Engineer: How does a binder cover an oily patch of leucine, methionine and tyrosine while satisfying the charged side chains around it? That is the problem on the minimal CRISPR polymerase domain-containing protein from Gammaproteobacteria.

The target sequence is: MNTDLYVLGDADQIRDGIDKRLLQGKLEELTAFSSALTKAIASLLQSFEEEMGATVIMAGGDDVLLRVSYERYSLDTNLSLAEEFHRSTGCTISFGVAEKLSDAYINLRKAKAEKSCVCFGGVHI

The starting 80-residue minibinder is: MSPLERAIAAIIDDYPAQVRFINRLIAFPEVSEEEKRDLRELLILVDKGLYRQIRRAIRRAQGGDPDADDDDDPILPYLN

Here is the predicted structure of the unmutated complex.
Amino acid sequence: MNTDLYVLGDADQIRDGIDKRLLQGKLEELTAFSSALTKAIASLLQSFEEEMGATVIMAGGDDVLLRVSYERYSLDTNLSLAEEFHRSTGCTISFGVAEKLSDAYINLRKAKAEKSCVCFGGVHI
Amino acid sequence: MSPLERAIAAIIDDYPAQVRFINRLIAFPEVSEEEKRDLRELLILVDKGLYRQIRRAIRRAQGGDPDADDDDDPILPYLN
């Protein structure tokens, strides 16, 4: 009776960071930030695949959607990956985790509203 | 711009971003038709969240309790 989970992640305040640098004419800083973001998303996805056996469904410039079996999903690993993303980009990333994708979206919004890194089944961490 | 107009403008700015995000999920072929159906139902709740926040801003501007008569779905505060 194995259950798969959706892991839906979205980096916080990315658009504001880009817009501020663009409006201030800080193009070298914008290029460095954009490159760091791209690398951090790729690294995050690779770690989810290697450590939890995740399947990548969607990868945008600042968001991700993965599918992971319940038995392979690790909250501690998810939190560690969120911290690594923060260290490498200066931005936080929030995750919503659930069996249904619509619930994962709701959990993502809860994580963002309560400033937690991960919300899974209504539990905030 | 008045404080009420600023509050409403901020609420309105978030709504299209939520709709775009959910519609992006619906567009992925890896998302099943059942999940797309659930996401479309979620868009109805996003609309309720929009109206809830506007009602709260108006009540606050009138000196009332922004949470008065809130008996909507408990997830609505998170969808705006």

Analyst: All structures here are computer models, and the effects on binding are predicted from them, not measured.

Engineer: What do the binder swaps Q18E and L42Q do?

Analyst: Q18 lies against target R109, and L42 against target S102, Y105 and I106. The pair is predicted to diminish binding and is dropped. No reliable pose emerges; a polar amide may suit leucine's greasy surroundings poorly, though either swap could be responsible.

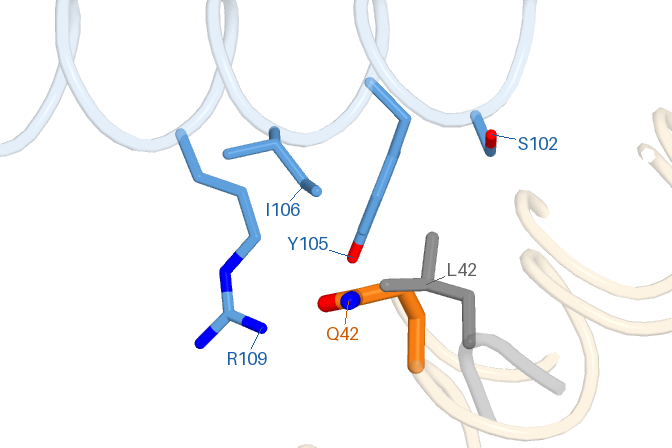
L42Q, with the old side chain gray, the new one orange, and target S102, Y105, I106 and R109 blue. These views use one predicted model apiece and draw its polar contacts as dashes; the description keeps to bonds found in a majority of the models.

Engineer: What about E35D, in the second helix?

Analyst: E35 touches and hydrogen-bonds to target Y6. Shortening it is predicted to boost binding, and this mutant becomes the working design. D35 keeps those interactions and adds packing and a backbone hydrogen bond at target L101. The shorter chain probably positions the carboxylate to serve both partners.

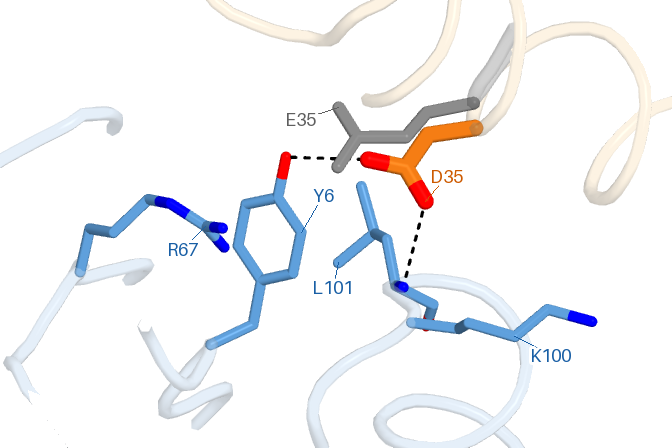
E35D beside target Y6, R67, K100 and L101.

Engineer: And R24Q with L25A, in the first helix?

Analyst: R24 forms a salt bridge with target D63, while L25 nestles against target L8, M58 and L101. The calculation strongly disfavors this mutant, so it is discarded. Its placement is uncertain, but losing a charge pair and hydrophobic bulk together is a plausible cause.

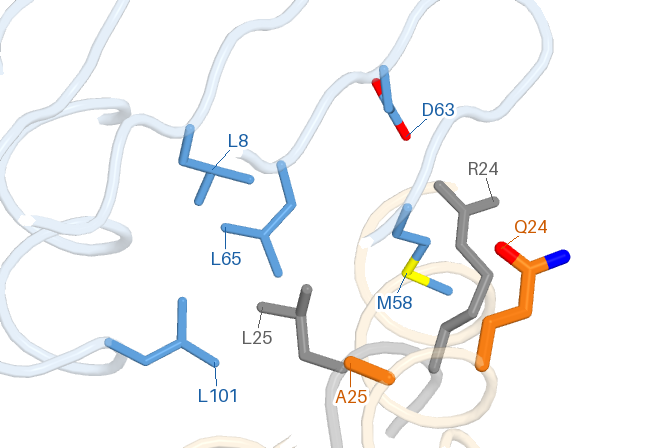
L25A and R24Q with target L8, M58, D63, L65 and L101.

Engineer: How does F21Y fare?

Analyst: F21, on the first helix, contacts target L8, D63 and Y105. The added hydroxyl is predicted to be damaging, so phenylalanine stays. Y21 retains target L8 and Y105 but loses D63. Binder A7 and I11 gain contacts, while binder D14 loses its salt bridge to target R109. Perhaps the larger, more polar ring fits awkwardly.

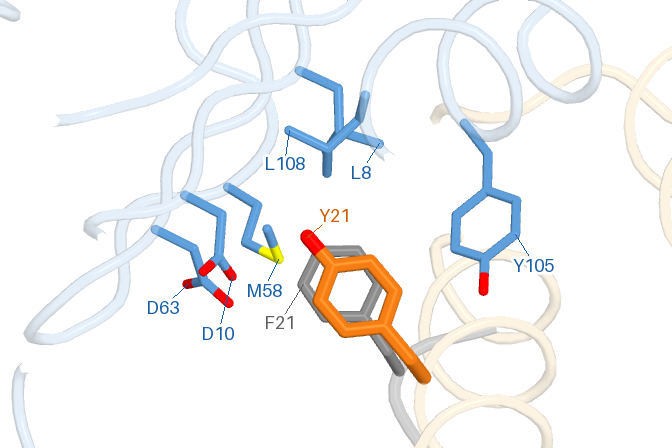
F21Y among target L8, D10, M58, D63, Y105 and L108.

Engineer: What happens with L25M and F28L?

Analyst: L25 meets target L8, M58 and L101, and F28, in the following loop, shares target M58. The calculation favors the pair, and both join the working design. M25 additionally reaches target Y105, and L28 keeps its predecessor's contact. Binder A7 and I11 pick up target I106 and Y105, respectively, and target R109 trades its salt bridge with binder D14 for a hydrogen bond with binder Q18. Flexible methionine may fill the patch better, but its effect is not isolated.

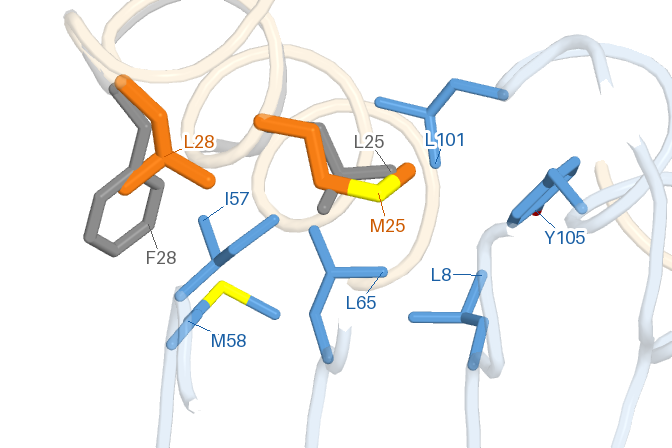
L25M and F28L with target L8, I57, M58, L65, L101 and Y105.

Engineer: What about P3L plus D38W?

Analyst: P3 only grazes target K110, as D38 does target K100 and S102. Binding is predicted to diminish sharply, and neither swap is kept. There is no dependable pose, and such faint contacts explain little, although tryptophan may be too bulky for this polar spot.

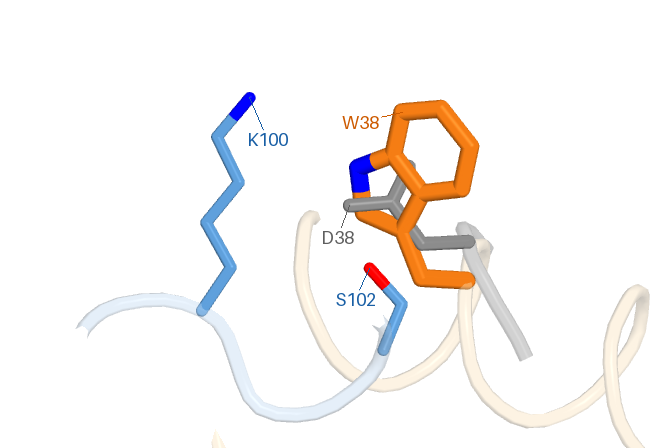
D38W near target K100 and S102.

Engineer: And I11L with V31S?

Analyst: I11 rests on target Y105, and loop residue V31 on target L101. This mutant is predicted to be severely damaging and is set aside. Its arrangement is unresolved; serine may remove nonpolar cover, or leucine's different branching may disturb packing.

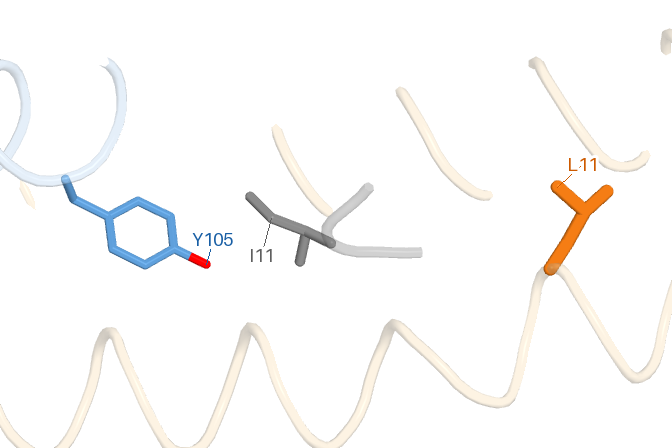
I11L laid onto the earlier design's pose, beside target Y105.

Engineer: Suppose I11L comes with L42G instead?

Analyst: I11 and L42 both touch target Y105, and L42 also meets target I106. The pair is heavily disfavored, leaving the working design unchanged. No trustworthy pose results. Glycine removes a side chain and may loosen the second helix, but I11L, common to both mutants, could also contribute.

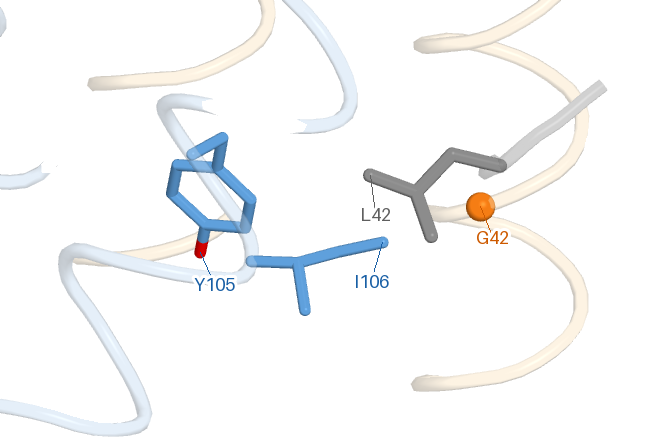
L42G beside target Y105 and I106.

Engineer: What do F21L and Q53N do?

Analyst: F21 now contacts target L8, M58, D63 and Y105; Q53 has no lasting target partner. The swaps are predicted to be advantageous and are carried forward. L21 touches only target Y105, and the pose shifts. Binder D14 regains its salt bridge, and binder L42 and I75 gain target S102 and I106, respectively, while the recent gains at binder A7, I11 and Q18 disappear. A smaller residue may let the whole binder settle better, though Q53N could matter too.

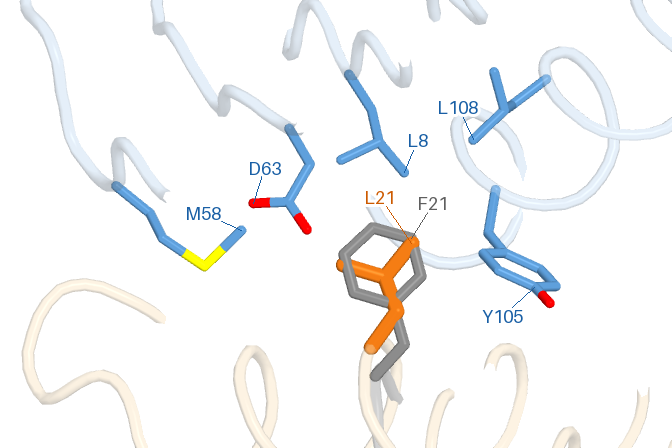
F21L among target L8, M58, D63, Y105 and L108.

Engineer: How about R52Y, Q62A and G64E?

Analyst: These positions, in the second helix and the loop beyond, make no consistent target contact. The trio is predicted to boost binding and enters the working design. The new residues do not engage the target either, so contacts cannot explain the gain.

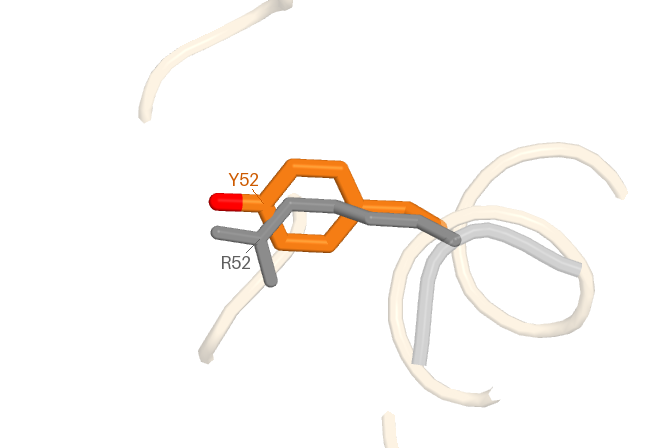
R52Y, with no target residue close enough to draw.

Engineer: And L21V with I22L?

Analyst: Both L21 and I22 lean on target Y105. The calculation strongly disfavors the combination, and it is dropped. The model cannot place it confidently. Both swaps preserve hydrophobicity, which suggests that shape matters, or that valine's weaker helix preference does.

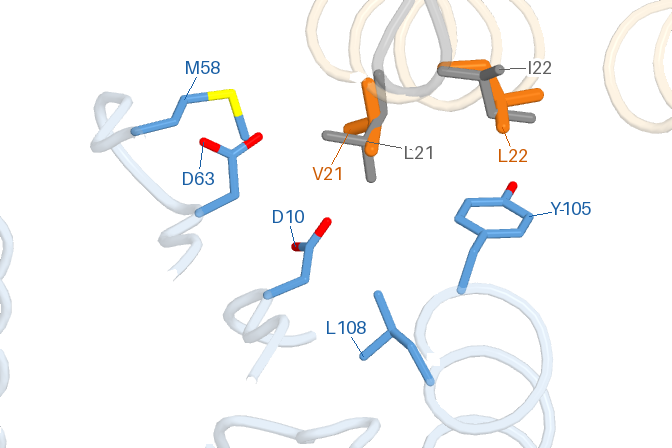
L21V and I22L with target D10, M58, D63, Y105 and L108.

Engineer: What comes of R24E and D35A?

Analyst: R24 touches target M58 and pairs with target D63; D35 hydrogen-bonds to target Y6 and the L101 backbone. These swaps are predicted to diminish binding greatly and are not adopted. No clear pose emerges, but glutamate would probably repel target D63, and alanine's side chain cannot hydrogen-bond.

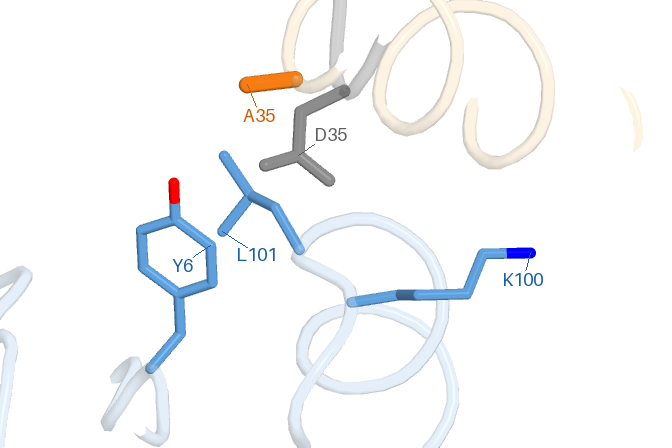
D35A overlaid on the earlier design's pose, with target Y6, K100 and L101.

Engineer: What about R24W, L39Y and L42A together?

Analyst: R24 engages target M58 and D63, L39 covers target L101 and S102, and L42 meets target S102, Y105 and I106. The mutant is predicted to be highly damaging, so the working design stands. With its geometry uncertain, lost charge, aromatic crowding and a cavity left by alanine are all possible causes.

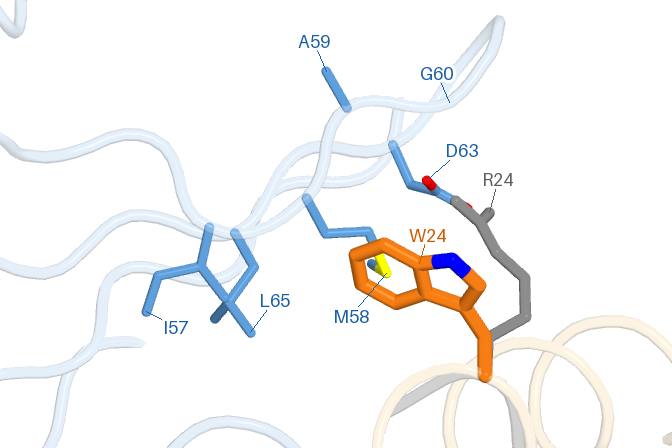
R24W laid onto the earlier design's pose, with target I57, M58, A59, G60, D63 and L65.

Engineer: And D14N with L21S?

Analyst: D14 forms a salt bridge to target R109, and L21 sits against target Y105. This pair is strongly disfavored by the calculation and is left behind. It yields no convincing pose, plausibly because a charge and a nonpolar contact go at once.

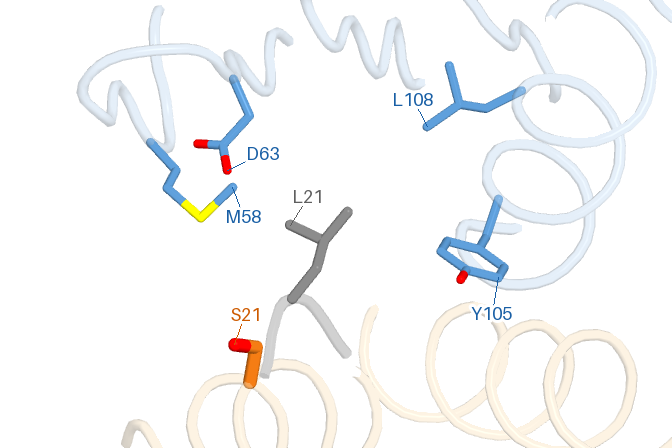
L21S near target M58, D63, Y105 and L108.

Engineer: How do D47E, I58R and D72E fare?

Analyst: Binder D47 and I58, in the second helix, and D72, in a loop, have no stable target contacts. The calculation favors this mutant, making it the working design. The replacements also lack such contacts, leaving the reason unclear.

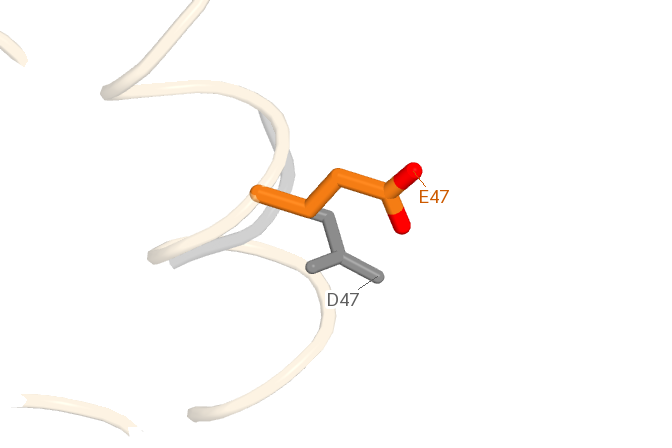
D47E, with no target residue near enough to show.

Engineer: What about L21Y with Y78D?

Analyst: L21 touches target Y105. Y78, in the third helix, lies against target R109, K110 and A113, with a backbone hydrogen bond to that arginine. The swaps are predicted to diminish binding and are not retained. Y21 adds target L8, but D78 disengages. Binder M25 exchanges target M58 and L65 for Y105, binder D35 gains packing on target Y6, and binder I75 loses target I106. A looser third helix may contribute, as may tyrosine at 21, which is also disfavored in F21Y.

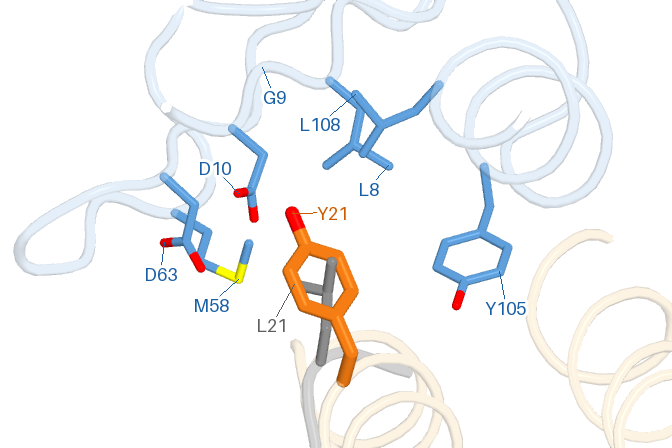
L21Y among target L8, G9, D10, M58, D63, Y105 and L108.

Engineer: Which design comes out best overall?

Analyst: The one carrying F21L, L25M, F28L, E35D, D47E, R52Y, Q53N, I58R, Q62A, G64E and D72E. It is strongly favored over the start, and its interface is confidently predicted.

Its sequence is: MSPLERAIAAIIDDYPAQVRLINRMIALPEVSEEDKRDLRELLILVEKGLYYNIRRARRRAAGEDPDADDDEDPILPYLN

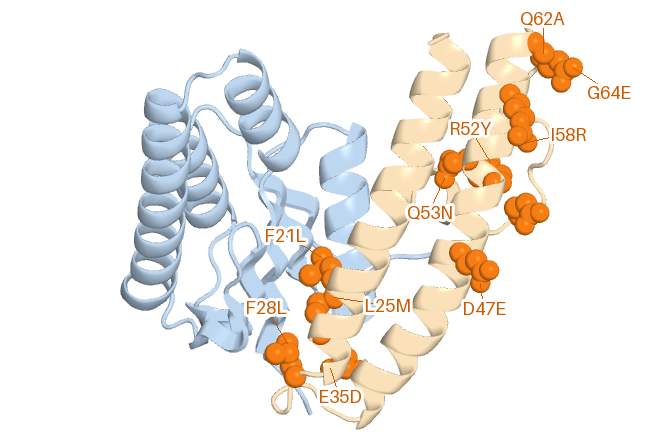
The final complex, with the target pale blue, the binder pale orange and side chains that differ from the start as orange spheres.

Engineer: So what does this target want from a binder?

Analyst: The predictions favor a well-fitted hydrophobic center: binder L21, I22 and L42 around target Y105, M25 across target L8, M58, L65 and L101, L28 on target M58, and V31 and L39 on target L101. Binder Y78 extends the packing to target R109, K110 and A113.

Around that center, the favored design pairs binder R24 with target D63, binder D14 with target R109, and binder D38 with target K100. A short acid at binder position 35, bridging target Y6 and the L101 backbone, is the only gain traced to a single swap.

The predictions argue against tyrosine at binder position 21. Less certainly, because the swaps come in groups, they also discourage small or polar replacements in the center, tryptophan at binder 24 or 38, and removing or reversing the surrounding charges.